A nanobody against a Variovorax DUF2384 protein

The surface this nanobody covers is mostly helical, with stretches of loop, and it mixes aromatic and aliphatic side chains with a few polar and charged ones. It belongs to a DUF2384 domain-containing protein from Variovorax, of which we may be seeing just one domain.

The target sequence: MDQAPTQRPLHDPAGQGTADHRRLAQQLCDVVDGREILSPAKFIEMVGMDLDSFASNAHVHRSTVIRAPGAESIQSHIRTSLQVLAAVTTVSGGALKSAVFWYRNEPLAPFNYKTAESLVAEGRAADVLNLLESYQAGFVG

The starting nanobody: QVQLVESGGGLVQPGRSLRLSCAASGYNIGIFSVAWYRQAPGKQRELVASITGGGITDYADSVKGRFTISRDNGKNTVYLQMNSLKPEDTAVYYCNVIGGDYWGQGTQVTVSS

Nobody has measured binding here; every structure and outcome is a model's prediction. Residues are numbered sequentially along each chain, without an antibody scheme.

At the start, the binder's CDR1 lays I31 and F32 against target W102, CDR2 reaches target E106 and Y113, and D101 in CDR3 forms a salt bridge with target K97. Each candidate makes its swaps in the best binder so far, the baseline, and is compared with it.

1. We begin with G100->S in CDR3, which the model finds more likely to bind. The glycine has no steady contact, and the serine only grazes target S98, so the contacts hardly explain the gain. This becomes the baseline.

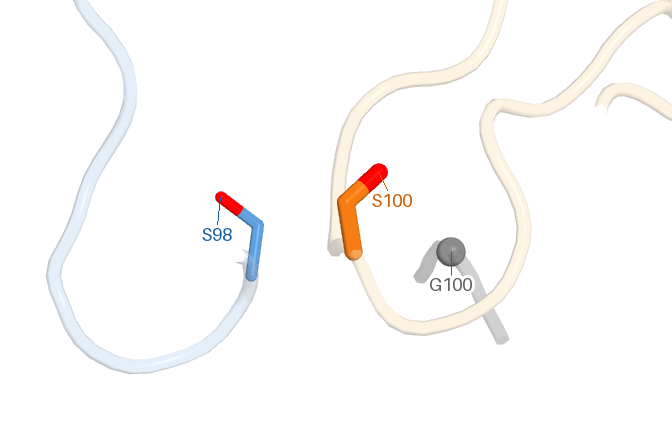
G100->S beside target S98, with the old side chain in gray, the new in orange and target residues in blue. The close-ups each come from a single predicted structure, whose polar contacts are dashed; the description keeps to bonds found in a majority of the models.

2. Next comes N28->I/G53->S, and predicted binding becomes more likely. In CDR1, position 28 shifts its backbone hydrogen bond from target S92 to V91, and the isoleucine settles against target V91, Y135, Q136 and F139, a largely hydrophobic patch. In CDR2, the serine keeps the backbone bond to target E106 and adds a side-chain hydrogen bond. Either swap could be responsible, and both are carried forward.

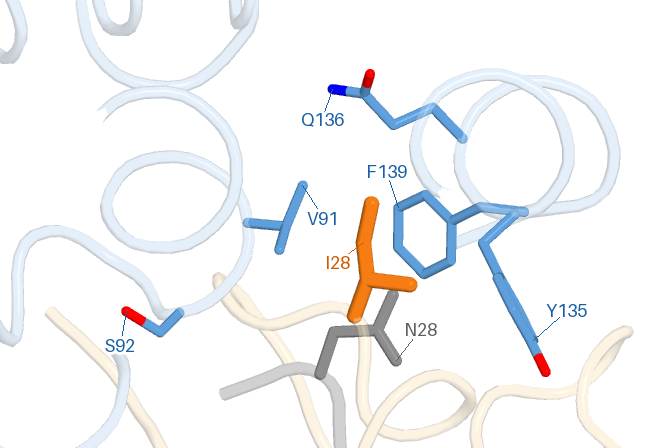
N28->I among target V91, S92, Y135, Q136 and F139.

3. With I98->V/S100->G in CDR3, the modelled chance of binding is about unchanged. The smaller valine still reaches target F101, and glycine brushes target S98 as serine does. The contacts don't explain why undoing the first swap costs nothing apparent here. The baseline keeps I98 and S100.

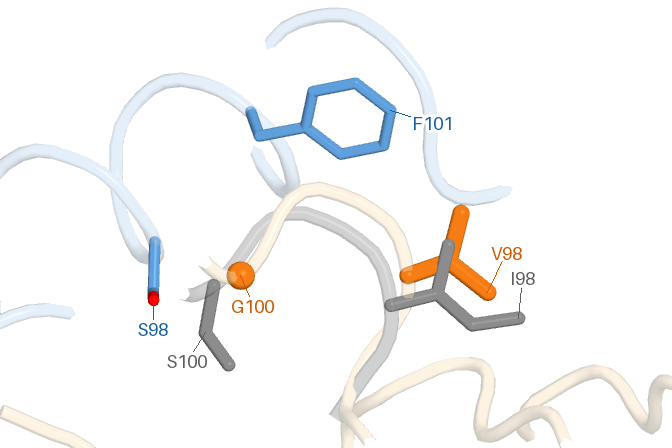
I98->V/S100->G near target S98 and F101.

4. S33->E, in CDR1, is far less likely to bind, by the model. The backbone bond to target E106 survives, but a hydroxyl that hydrogen-bonds to that glutamate gives way to a negative charge beside it. Repulsion and the lost bond probably account for the drop.

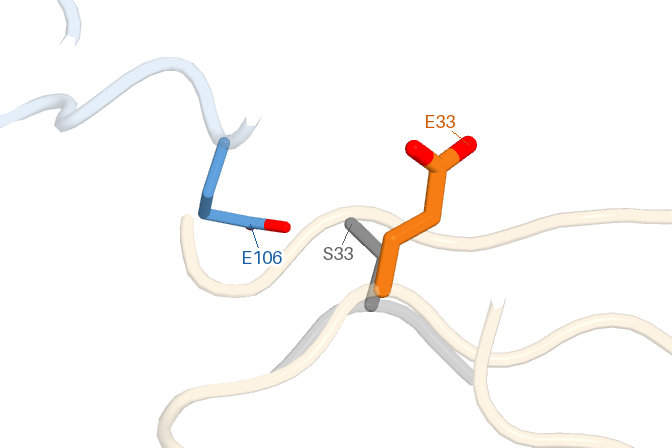
S33->E next to target E106.

5. The model rates I31->L/G99->S less likely to bind. In CDR1, leucine keeps the backbone bond to target W102 but stops packing against it. In CDR3, glycine's light touch on target K97, S98 and F101 becomes serine resting on F101. Binder I28 also loses its backbone bond to target V91. This candidate alone cannot separate the swaps, and the baseline stands.

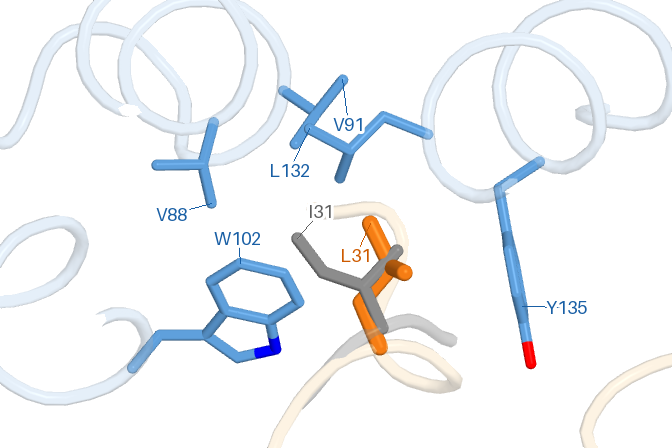
I31->L among target V91, W102, L132 and Y135.

6. For G30->I/T52->Y, binding is predicted to be much less likely. The isoleucine in CDR1 makes fuller contact with target Y135, but the tyrosine in CDR2 gives up threonine's contact with target P107 and only skims E106. Binder I31 comes away from target W102 and L132, which suggests that added bulk at one site or both unseats CDR1.

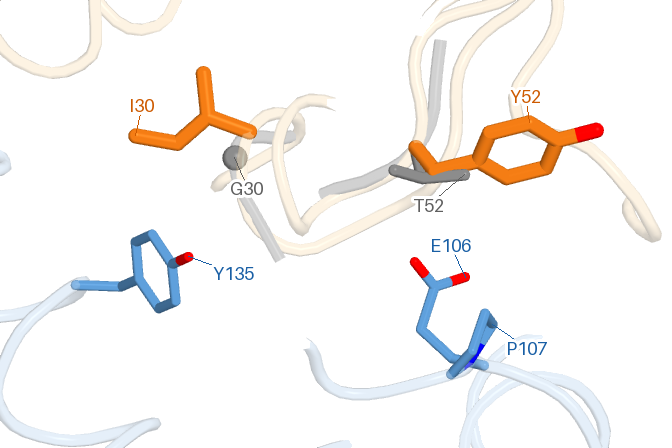
G30->I/T52->Y with target E106, P107 and Y135.

7. I28->M leaves the nanobody about as likely to bind, by the model. Methionine covers the same target residues, V91, Y135, Q136 and F139, and preserves the backbone bond. The patch seems to accept a flexible hydrophobic chain as readily as a branched one. Isoleucine stays.

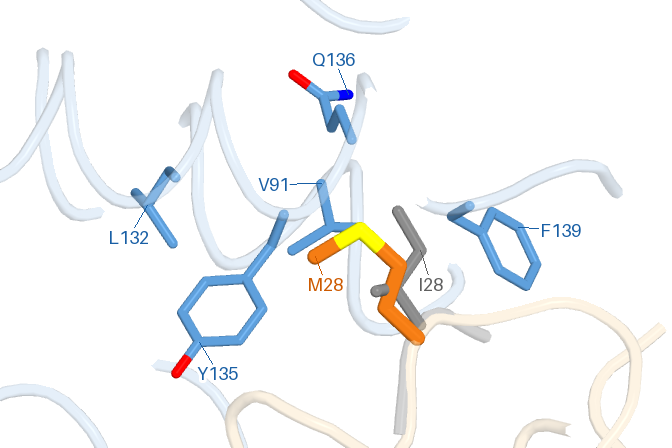
I28->M against target V91, Y135, Q136 and F139.

8. Now take Y27->W/G99->K, computed to be far less likely to bind. Tryptophan in CDR1 lies against target S92, as tyrosine does, and lysine leans on target F101. These contacts don't explain so large a fall. Crowding is possible at either site, and the lysine brings positive charge to a position near target K97.

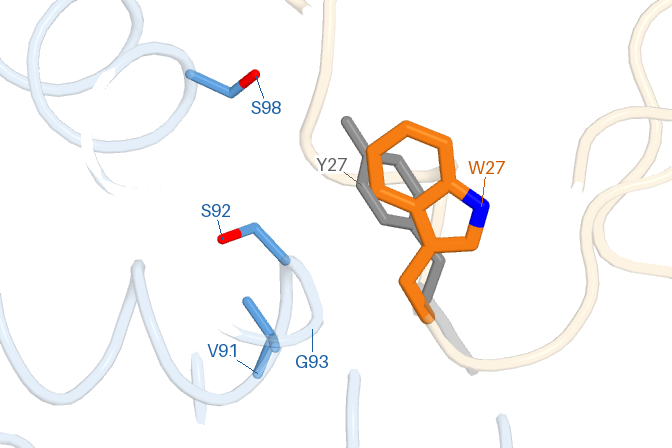
Y27->W near target V91, S92, G93 and S98.

9. F32->Y/G99->A lowers the predicted likelihood of binding. The tyrosine in CDR1 stays on target S92 and W102, gaining a hydrogen bond to S92 and contact with S98, while alanine meets target F101. However, binder I28 loses its backbone bond to target V91. An added hydrogen bond is no guarantee of a better design.

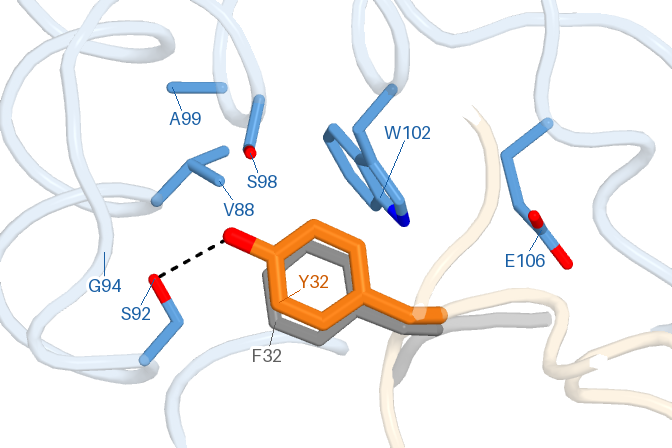
F32->Y with target S92, S98 and W102.

10. I28->L makes little difference to how likely the model finds binding. Leucine reproduces isoleucine's contacts with target V91, Y135, Q136 and F139. Together with methionine, this suggests that medium size and hydrophobicity matter more here than exact shape. The baseline is unchanged.

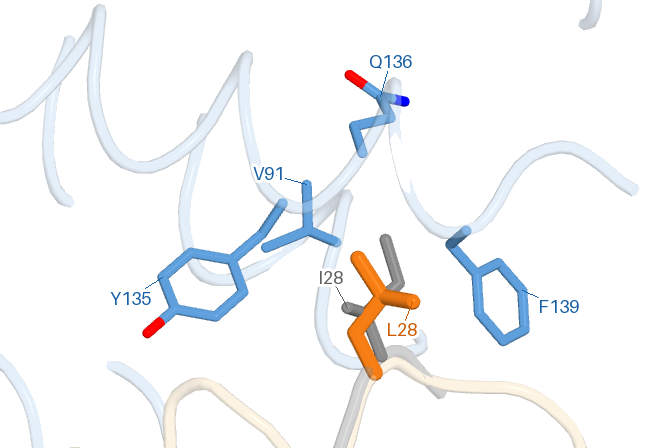
I28->L against target V91, Y135, Q136 and F139.

11. Y27->T/I31->L, both in CDR1, gives a candidate more likely to bind, by the model. Where tyrosine simply rests on target S92, threonine hydrogen-bonds to its backbone. Leucine again holds target V91, L132 and Y135 and the backbone bond to W102, without packing against that tryptophan. The new bond is a plausible source of the gain, though neither swap is isolated. Leucine's presence here also shifts suspicion in candidate 5 toward G99->S. Both T27 and L31 join the baseline.

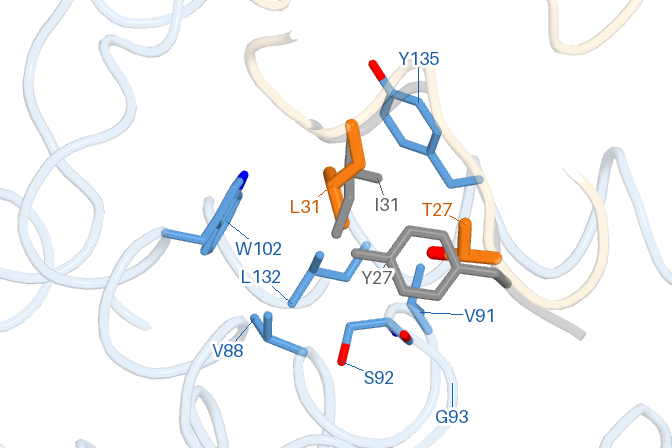
Y27->T/I31->L among target V91, S92, W102, L132 and Y135.

12. After I28->W/Y102->E, modelled binding is far less likely. Tryptophan retains target Y135 and F139 but loses V91 and Q136, perhaps because it is too large to settle in. At the end of CDR3, binder Y102 hydrogen-bonds to the backbone of target S92, whereas glutamate finds no lasting partner. Either loss could matter.

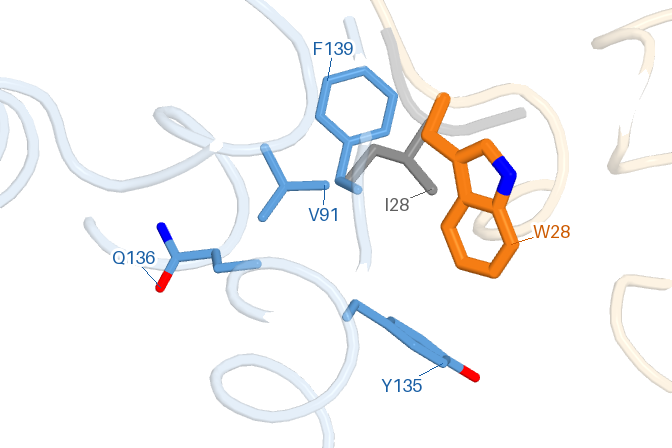
I28->W with target V91, Y135, Q136 and F139.

13. In CDR2, I56->L is about as likely to bind as the baseline, the model says. Both isomers sit against target Y113, so this ring appears indifferent to where the chain branches. We keep isoleucine.

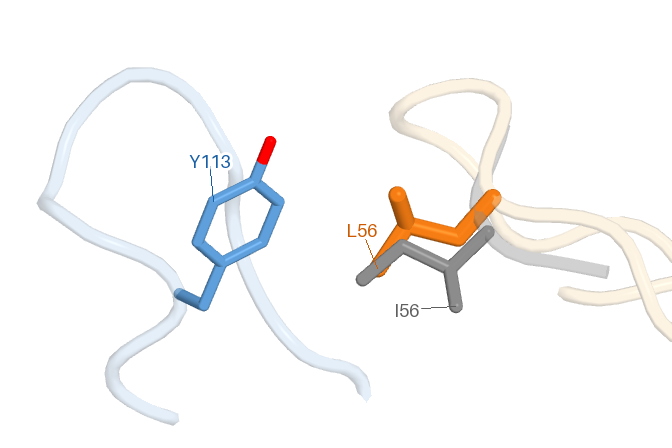
I56->L beside target Y113.

14. T52->S/Y102->H comes out less likely to bind in the prediction. Serine lacks threonine's methyl group and loses target P107, merely brushing E106. Histidine, shorter than tyrosine, fails to keep the bond to the backbone of target S92. We cannot tell which loss costs more, and neither swap is kept.

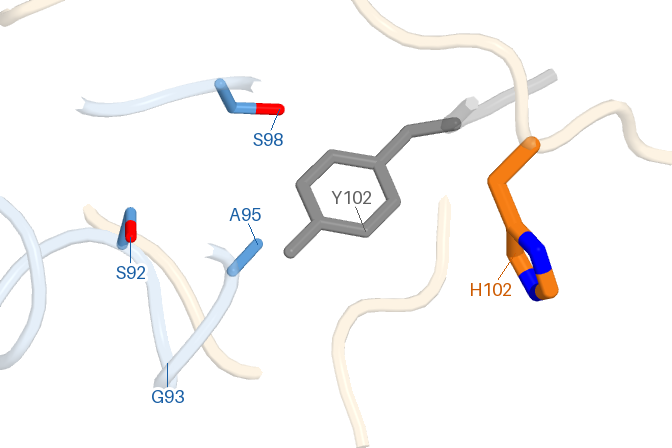
Y102->H near target S92, G93, A95 and S98.

15. The single swap F32->I makes binding far less likely, by the model. Phenylalanine lies against target S92 and W102; with isoleucine, the nanobody cannot be placed reliably, so we have no new contacts to read. Presumably the flat ring supplies a fit that a shorter, branched chain cannot.

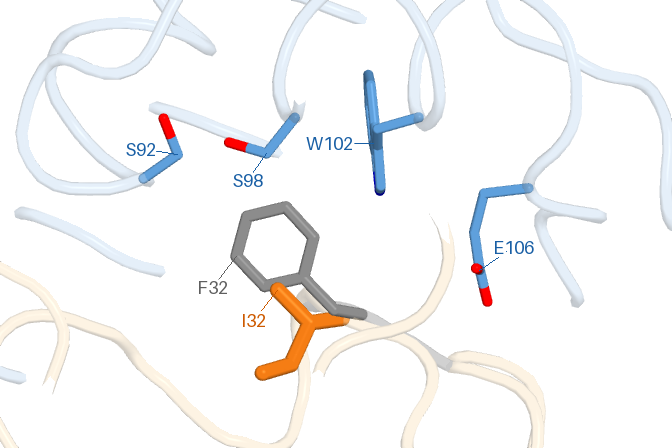
F32->I laid onto the earlier design's pose, with target S92, S98, W102 and E106.

16. With T52->I, the predicted likelihood of binding holds roughly steady. Isoleucine maintains contact with target P107 and also reaches Y113, to no evident benefit. Threonine's hydroxyl therefore looks dispensable, and its branched shape may be what counts, since serine and tyrosine both lose the proline. The baseline retains threonine.

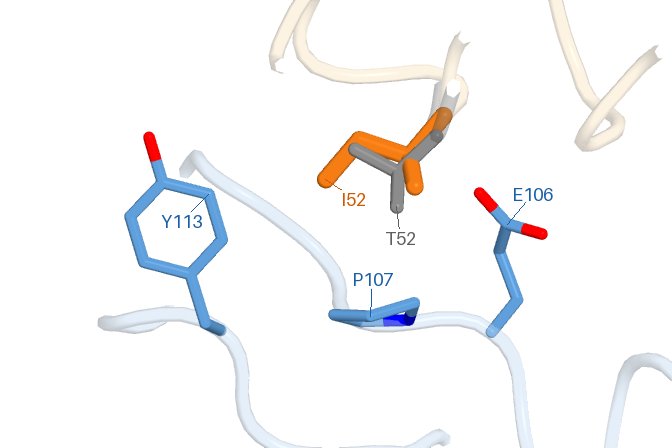
T52->I with target E106, P107 and Y113.

17. The model judges G99->I much less likely to bind. Isoleucine presses on target F101 and gains a backbone hydrogen bond to target S98, but binder D101 loses its salt bridge and packing with target K97. Every candidate that replaces this glycine fares worse, although only this one isolates the change. CDR3 may need glycine's small size or backbone freedom.

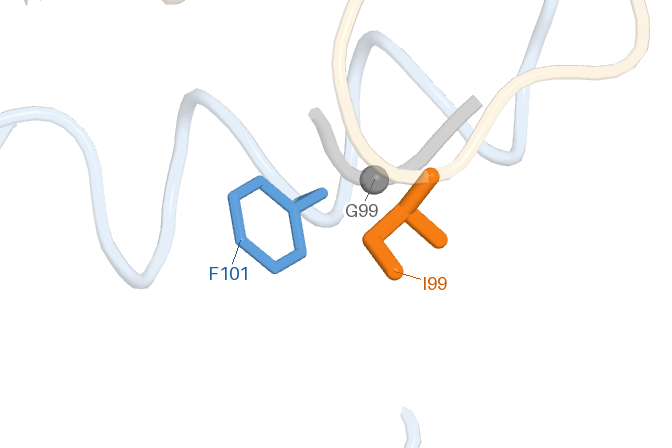
G99->I beside target F101.

The best design is candidate 11, which carries Y27->T/N28->I/I31->L/G53->S/G100->S. By the model, it is far more likely to bind than the starting nanobody, and its interface is predicted with confidence.

Its sequence: QVQLVESGGGLVQPGRSLRLSCAASGTIIGLFSVAWYRQAPGKQRELVASITSGGITDYADSVKGRFTISRDNGKNTVYLQMNSLKPEDTAVYYCNVIGSDYWGQGTQVTVSS

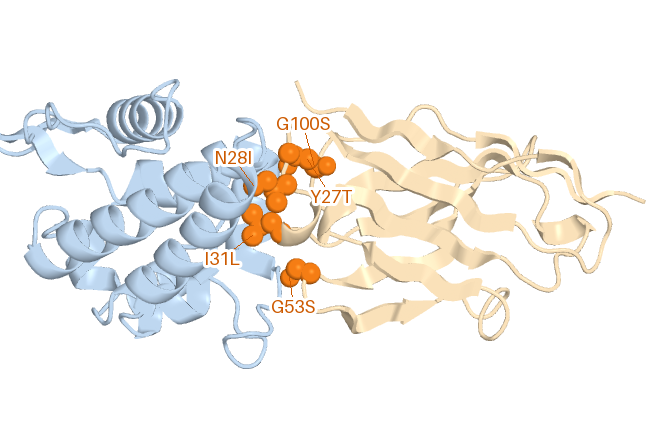
The final complex, with the target in pale blue, the binder in pale orange and side chains that differ from the start as orange spheres.

So what does this target want? In the binder's CDR1, the predictions favor a medium hydrophobic side chain at 28 for target V91, Y135 and F139, an aliphatic one at 31, and phenylalanine at 32 against target W102. They favor small hydroxyl-bearing residues nearby: serines at 33 and 53 for target E106, and threonine at 27 for the backbone of target S92, although the swaps at 27 and 53 are only seen in pairs.

Elsewhere, the favored binder has threonine or isoleucine at 52 for target P107, isoleucine or leucine at 56 for target Y113, and a branched aliphatic residue at 98 for target F101. It keeps its own G99, the salt bridge from D101 to target K97, and the bond from Y102 to target S92. The predictions argue against a negative charge facing target E106, losing the ring at binder position 32 and adding a side chain at 99. More tentatively, they also disfavor large aromatics at 28 or 52.